Researcher: A tyrosine on a helix near the C-terminus stands out in this site on a bacterial ArsR family transcriptional regulator. We have an antibody Fv designed against it.

Target: MDAAEAIAEKADIAADFMSGLANVHRLRILCELAQGERSVTAIIEATGIAQTSVSQHLAKLKKEGIVDFRREHRTLHYFIADPAVVDIMAILYTKFCKA

Starting Fv: VH: DVQLQESGPSLVKPSQTLSLTCSVTGDVSKVVKLSWIRKFPGNRLEYMGFVLLFGQKYYNPSLKSRISITRDTSKNQYYLDLNSVTTEDTATYYCANLLYGYWGQGTLVTVSA VL: DIVLTQSPATLSVTPGNSVSLSCRASQSVDSALHWYQQKSHESPRLLIKYASILQSGIPSRFSGSGSGTDFTLSINSVETEDFGMYFCQQSKTYPLTFGGGTKLEIK

The predicted pose of the binder on its target:
Amino acid sequence: MDAAEAIAEKADIAADFMSGLANVHRLRILCELAQGERSVTAIIEATGIAQTSVSQHLAKLKKEGIVDFRREHRTLHYFIADPAVVDIMAILYTKFCKA
Amino acid sequence: DVQLQESGPSLVKPSQTLSLTCSVTGDVSKVVKLSWIRKFPGNRLEYMGFVLLFGQKYYNPSLKSRISITRDTSKNQYYLDLNSVTTEDTATYYCANLLYGYWGQGTLVTVSA
Amino acid sequence: DIVLTQSPATLSVTPGNSVSLSCRASQSVDSALHWYQQKSHESPRLLIKYASILQSGIPSRFSGSGSGTDFTLSINSVETEDFGMYFCQQSKTYPLTFGGGTKLEIK
Repeated sequence: MDAAEAIAEKADIAADFMSGLANVHRLRILCELAQGERSVTAIIEATGIAQTSVSQHLAKLKKEGIVDFRREHRTLHYFIADPAVVDIMAILYTKFCKA
Repeated sequence: DVQLQESGPSLVKPSQTLSLTCSVTGDVSKVVKLSWIRKFPGNRLEYMGFVLLFGQKYYNPSLKSRISITRDTSKNQYYLDLNSVTTEDTATYYCANLLYGYWGQGTLVTVSA
Repeated sequence: DIVLTQSPATLSVTPGNSVSLSCRASQSVDSALHWYQQKSHESPRLLIKYASILQSGIPSRFSGSGSGTDFTLSINSVETEDFGMYFCQQSKTYPLTFGGGTKLEIK
């Protein structure tokens, strides 16, 4: 495979991946999950984002493999499941959130 | 540049808790994610888990009931506790930042009666 | 867990010759496959990230290729300092896993 063609193919895949993260509400949800597992209620309380919006974003993130949950009784506790996303959140924290 | 250094006892008795410290010096701001990895006799490597500076943790399910990874940001130190050890926990233990490829020198811990 | 199988277990080579080391994953890891070198009594040294990205300070005689399940580390014109253990590691899913290693030794 031509190196230029390989780079172009990977660039499309990377752009799709990044577009999944490029949303203010989804990034705020991920910031909460980077601090530990959270229920939907805890995410709503911490972010102030409407319940239906939080649920829709979590469903999108789960479908993409970025987050997952474990069930404890009747409560779902979400966490960041994608190792690449954990590393991206660490980088974003270092760049934008550290003094 | 970042330096990682493991410390702790080299000999632990079965059923006790293995406790190790990873000290971070140099550009400590680059160590936002800290992992523990161990190498058994025979060169098999096992990923044990991580802790993020801001809280999220992950433990390998093979160790989940026995492992705790914590940190003290004021001391730039990270800790590994492994409960109820057996001779099969004998290994060289490493702390590492896998994102940037920084590893400690490793510390051999022998579990023996 | 994703199992990484490295072959051969031991590879004997005369310095100056070229070698290829294989790593196969039990399921696709896309390009999330990394290569380490470990010499006796030393910590692992990162050589290649994401299948093919050579790390700073690593000699250009090292290169990586592959995606999905089949990966290769190549060393052109092996030098005496290259002897030691080589491990692959995947970061597609948790738990992160390592291959069993290939020992590169002098023939």

Modeller: The structures are computed, and each edit's effect is inferred from a predicted interface score, not measured. Numbering is sequential along each chain. Antibody residues carry VH or VL; the rest are the target's. The parent is the best design so far.

Researcher: What does VH L53Y in CDR-H2 do, together with VL S91I in CDR-L3?

Modeller: The modelled interface is essentially unchanged, so the parent stays. Before and after, VH 53 only grazes Tyr93 and VL 91 only grazes Pro83, which may explain the tolerance.

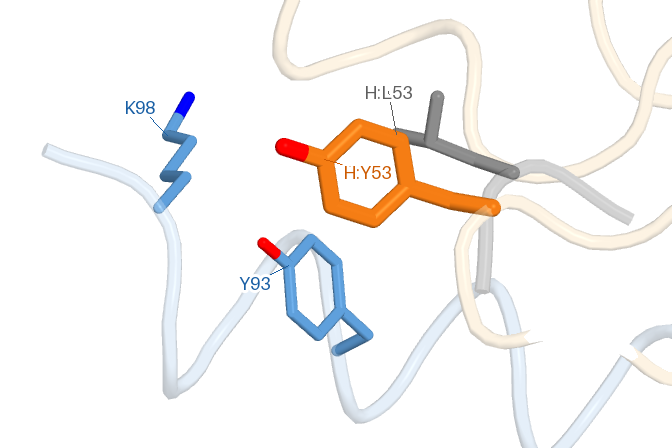
VH L53Y near Tyr93 and Lys98, with the old side chain gray, the new one orange and target residues blue. Each close-up shows one of several predicted models, with close polar atoms joined by dashes; a bond that most other predictions lack is treated as absent in the text.

Researcher: And VL T93W with VL L96I, both in CDR-L3?

Modeller: That mutant is a poorer predicted binder. In the parent, VL Leu96 rests against Pro83 and VL Thr93 brushes it. The mutant cannot be placed reliably, and either edit could be responsible.

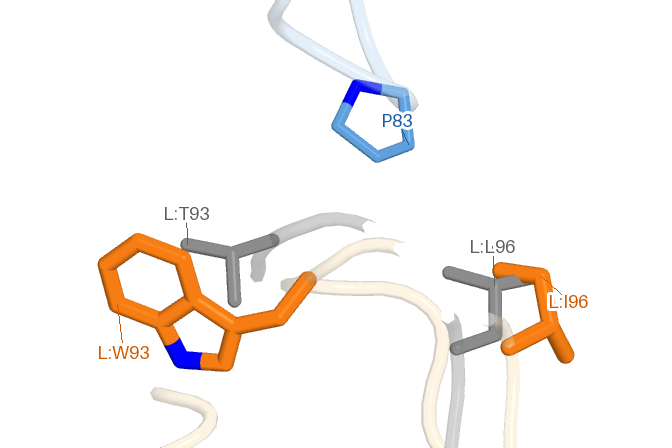
VL T93W and VL L96I beside Pro83.

Researcher: What about VH S29G in CDR-H1?

Modeller: It is predicted to weaken binding. VH Ser29 lies against Lys98. Glycine removes that side chain and may loosen the loop, but the resulting pose is too uncertain to tell.

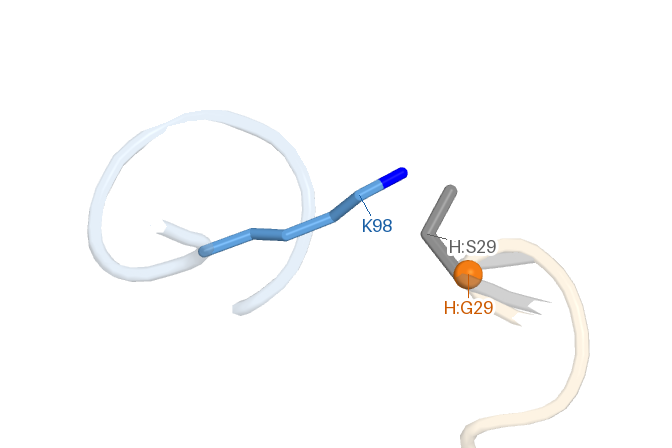
VH S29G beside Lys98.

Researcher: And VH S29Y?

Modeller: It is inferior by the score, again without a dependable pose. Since both shrinking and enlarging it cost something, serine may be a close fit beside Lys98.

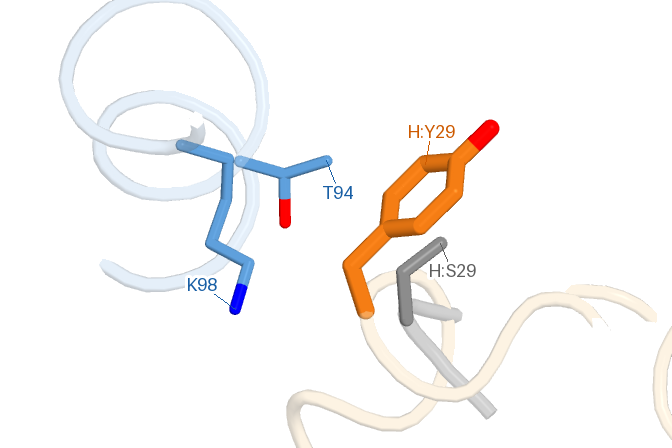
VH S29Y with Thr94 and Lys98.

Researcher: How does VH L53R fare?

Modeller: The modelled interface deteriorates. Leucine skims Tyr93, whereas the arginine mutant has no trustworthy placement. Tyrosine was tolerated in the earlier pair, so charge seems a likelier problem than size.

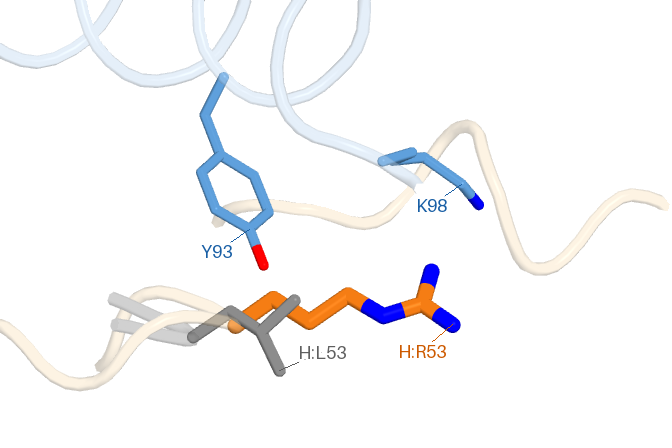
VH L53R near Tyr93 and Lys98.

Researcher: What about VH L53I with VH Q56M, both in CDR-H2?

Modeller: Together they are predicted to strengthen binding, and this mutant becomes the parent. VH Ile53 now packs against Tyr93. VH Met56 keeps glutamine's packing and backbone-to-backbone hydrogen bond with Ala34, but trades a hydrogen bond to the Ile80 backbone for nonpolar contact with Ile80 and Val86. VH Lys33 slips off Val86. Both edits add hydrophobic packing, so neither gets sole credit.

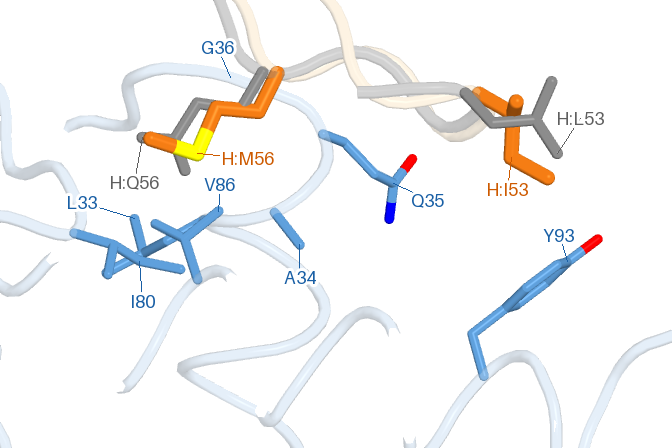
VH Q56M and VH L53I with Ala34, Ile80, Val86 and Tyr93.

Researcher: And VH F54M, in the same loop?

Modeller: It is superior by the score and is carried forward. Methionine keeps phenylalanine's contacts with Ala34 and Tyr93 and also reaches Met89. A flexible chain probably fits between these helical residues better than a rigid ring.

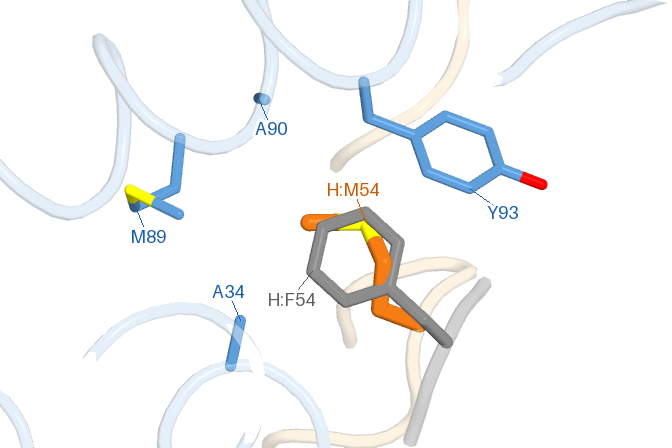
VH F54M among Ala34, Met89, Ala90 and Tyr93.

Researcher: What does VH L52F do nearby?

Modeller: The modelled interface improves, giving a new parent. Leucine lay on Val86; phenylalanine instead covers Ala34, Met89 and Ala90, where the small alanines plausibly leave room for a ring. VH Met54 gains Gln35 and VL Tyr94 gains Ala81, though VH Leu99 loses Ile91.

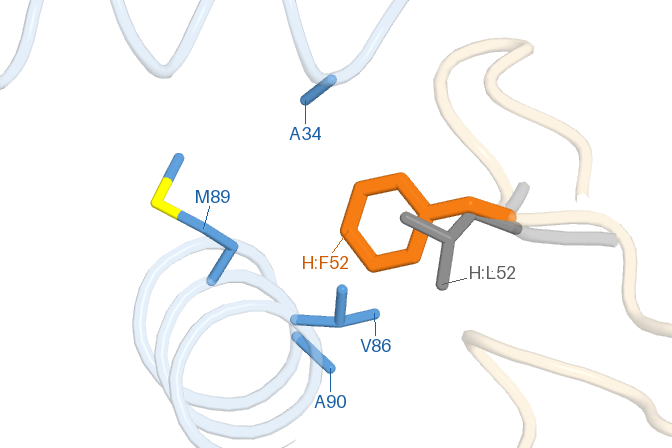
VH L52F with Ala34, Val86, Met89 and Ala90.

Researcher: What about VH G55W with VH M56W?

Modeller: That is a far poorer predicted binder. VH Trp55 presses on Ala34 and Gln35, which glycine hardly touched, and VH Trp56 extends to Met89. Some other contacts appear too. But the backbone-to-backbone bond with Ala34 gives way to a different hydrogen bond, VH Phe52 and VH Met54 both lose Ala34, and the latter also loses Gln35. The added bulk seems to displace well-seated neighbours.

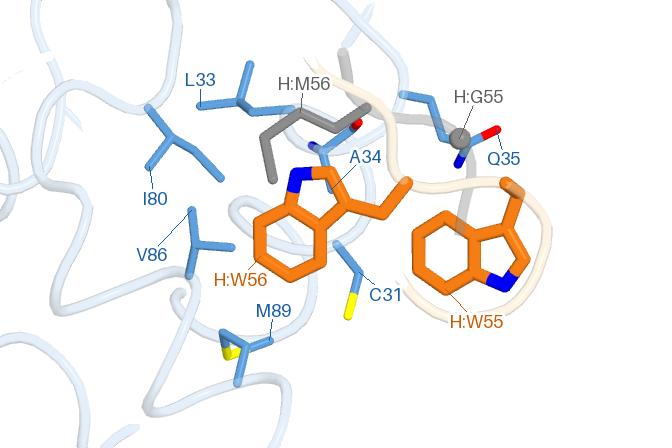
VH G55W and VH M56W with Ala34, Gln35, Ile80, Val86 and Met89.

Researcher: And VH M56I alone?

Modeller: It is predicted to weaken binding sharply. Isoleucine keeps the backbone bond and packing with Ala34 but misses Ile80 and Val86, and VL Tyr94 loses Ala81. Hydrophobicity is apparently not enough: this shorter, branched side chain lacks methionine's reach.

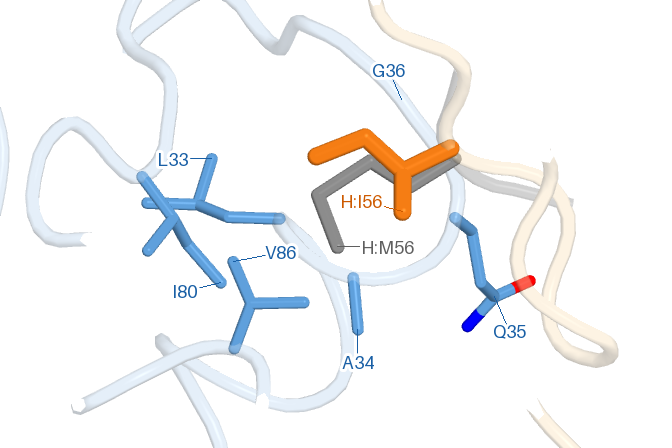
VH M56I with Ala34, Ile80 and Val86.

Researcher: How about VH K33L in CDR-H1?

Modeller: This is a better predicted binder and takes over as parent. Lysine's salt bridge to Asp87 goes, but leucine settles onto Val86 and Ala90, and VH Phe52 picks up Tyr93. Covering that nonpolar helix face appears to be worth more than the charge pair.

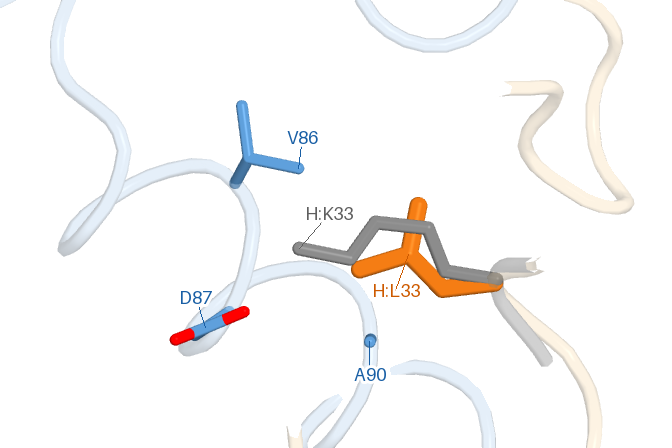
VH K33L with Val86, Asp87 and Ala90.

Researcher: What does VL Y94F do in CDR-L3?

Modeller: The score is about level, and the parent keeps tyrosine. Either ring lies against Ala81, Pro83 and Val86, so the hydroxyl seems to contribute little.

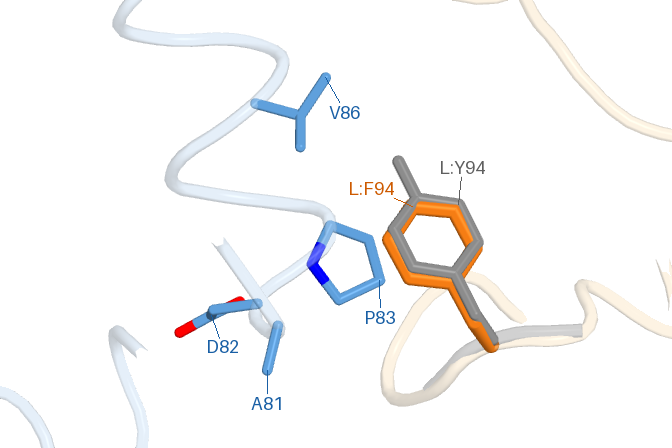
VL Y94F with Ala81, Asp82, Pro83 and Val86.

Researcher: And VH I53F with VH G55K?

Modeller: The modelled interface deteriorates badly. VH Phe53 still meets Tyr93, VH Lys55 leans on Gln35, and VH Leu99 regains Ile91. Between the edits, however, VH Met54 comes away from Ala34, Gln35 and Tyr93. That loss may explain the result, though either edit could cause it.

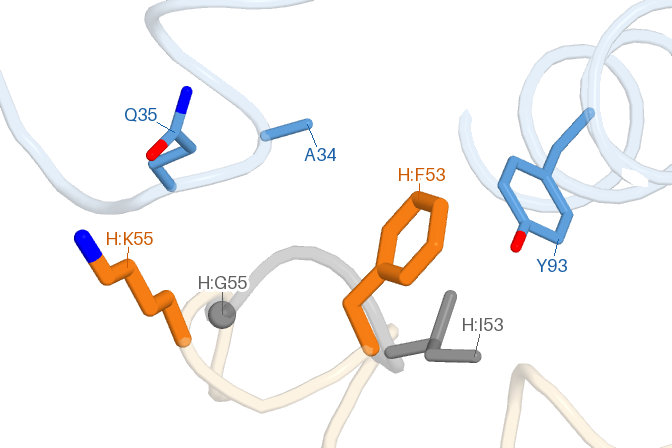
VH G55K and VH I53F with Ala34, Gln35 and Tyr93.

Researcher: What about VH V32L in CDR-H1, paired with VL Y94F?

Modeller: The pair is inferior by the score. VL Y94F was neutral alone and again keeps its contacts, which points to VH V32L. Leucine adds Thr94 to valine's contacts with Ala90 and Tyr93, but VH Phe52 loses Tyr93, perhaps nudged aside by the longer side chain.

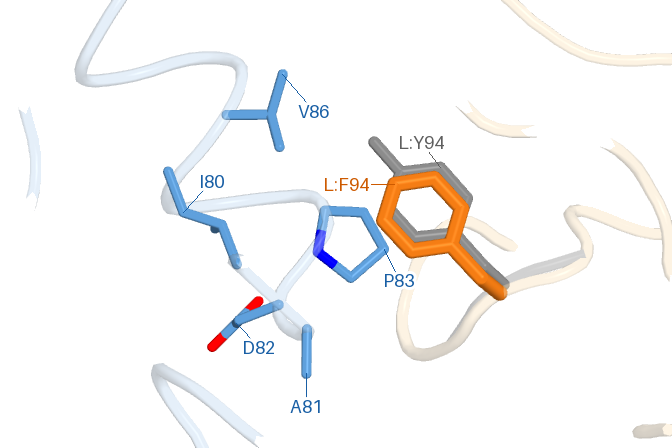
VL Y94F with Ala81, Pro83 and Val86.

Researcher: And VH G55L with VH M56R?

Modeller: Predicted binding is much weaker. VH Leu55 merely brushes Gln35. VH Arg56 holds Ala34 and hydrogen-bonds to the Ile80 backbone, as glutamine did, but gives up methionine's packing on Ile80 and Val86. VH Met54 loses Ala34 and VL Tyr94 loses Ala81, while VH Leu99 regains Ile91. Both the lost packing and the lost glycine could matter.

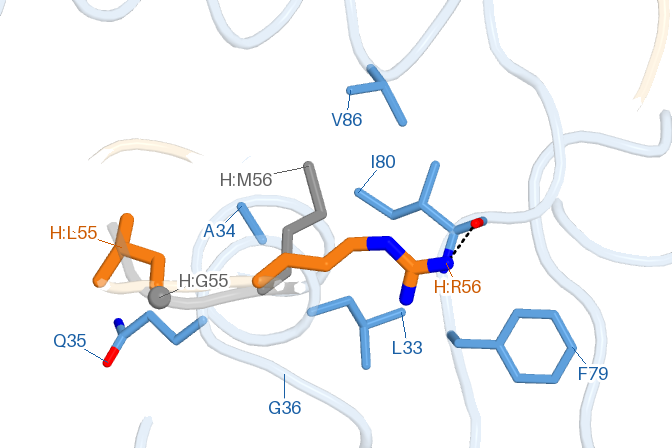
VH M56R and VH G55L with Ala34, Gln35, Ile80 and Val86.

Researcher: How does VL Y94L compare?

Modeller: It makes a poorer predicted binder. Leucine retains Pro83 but not Ala81 or Val86. Given that phenylalanine is tolerated, a broad ring is probably what spans this patch.

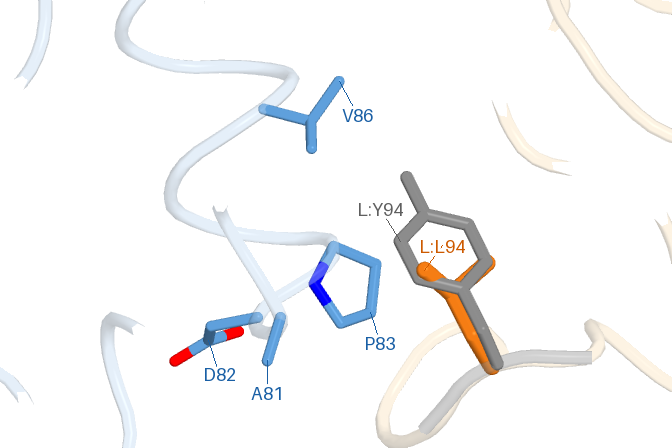
VL Y94L with Ala81, Asp82, Pro83 and Val86.

Researcher: And VH L33A with VH G55I?

Modeller: That mutant is far inferior by the score. VH Ala33 gives up leucine's hold on Val86 and Ala90, and VH Ile55, like glycine, scarcely meets Ala34 and Gln35. VH Phe52 and VH Met54 both lose Tyr93, and the latter also loses Gln35. The shortened side chain and a distorted loop may both contribute.

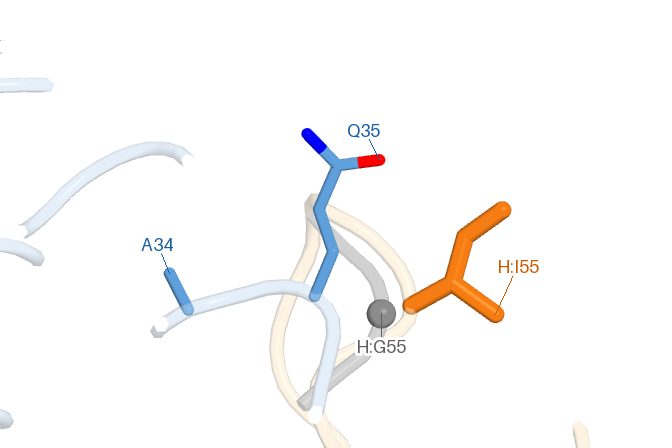
VH G55I beside Ala34 and Gln35.

Researcher: Which design comes out best overall?

Modeller: The one carrying VH K33L, L52F, L53I, F54M and Q56M, with VL unchanged. It is a far better predicted binder than the start, and its interface is modelled with confidence.

Final Fv: VH: DVQLQESGPSLVKPSQTLSLTCSVTGDVSKVVLLSWIRKFPGNRLEYMGFVFIMGMKYYNPSLKSRISITRDTSKNQYYLDLNSVTTEDTATYYCANLLYGYWGQGTLVTVSA VL: DIVLTQSPATLSVTPGNSVSLSCRASQSVDSALHWYQQKSHESPRLLIKYASILQSGIPSRFSGSGSGTDFTLSINSVETEDFGMYFCQQSKTYPLTFGGGTKLEIK

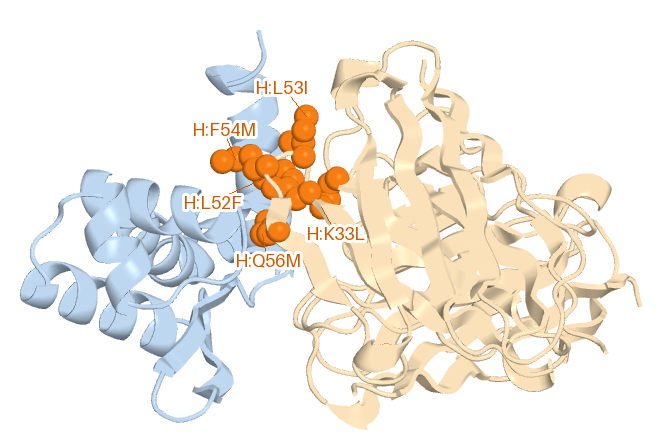
The final complex, with the target pale blue, the Fv pale orange and side chains that differ from the start as orange spheres.

Researcher: So what does this target want from a binder?

Modeller: The predictions favor closely fitted nonpolar side chains over Ala34, Val86, Met89, Ala90 and Tyr93. CDR-H2 supplies much of that: an aromatic ring at VH 52, isoleucine at VH 53 against Tyr93, and flexible methionines at VH 54 and VH 56. VH Met56 reaches Ile80 and Val86 while its backbone bonds to Ala34. In CDR-H1, they favor leucine over the salt-bridging lysine at VH 33, compact valine at VH 32, and serine at VH 29, which hydrogen-bonds to Lys98 in the final model. Around Pro83, they favor an aromatic ring at VL 94, with VL Leu96 retained alongside.

They disfavor arginine at VH 53, a short, branched side chain at VH 56, and bulk that adds contacts while unseating neighbours. VH Gly55 also looks worth keeping, perhaps for the backbone shape it allows. Every mutant replacing it is a far poorer predicted binder and loses VH Met54 contacts, although each carries a second edit.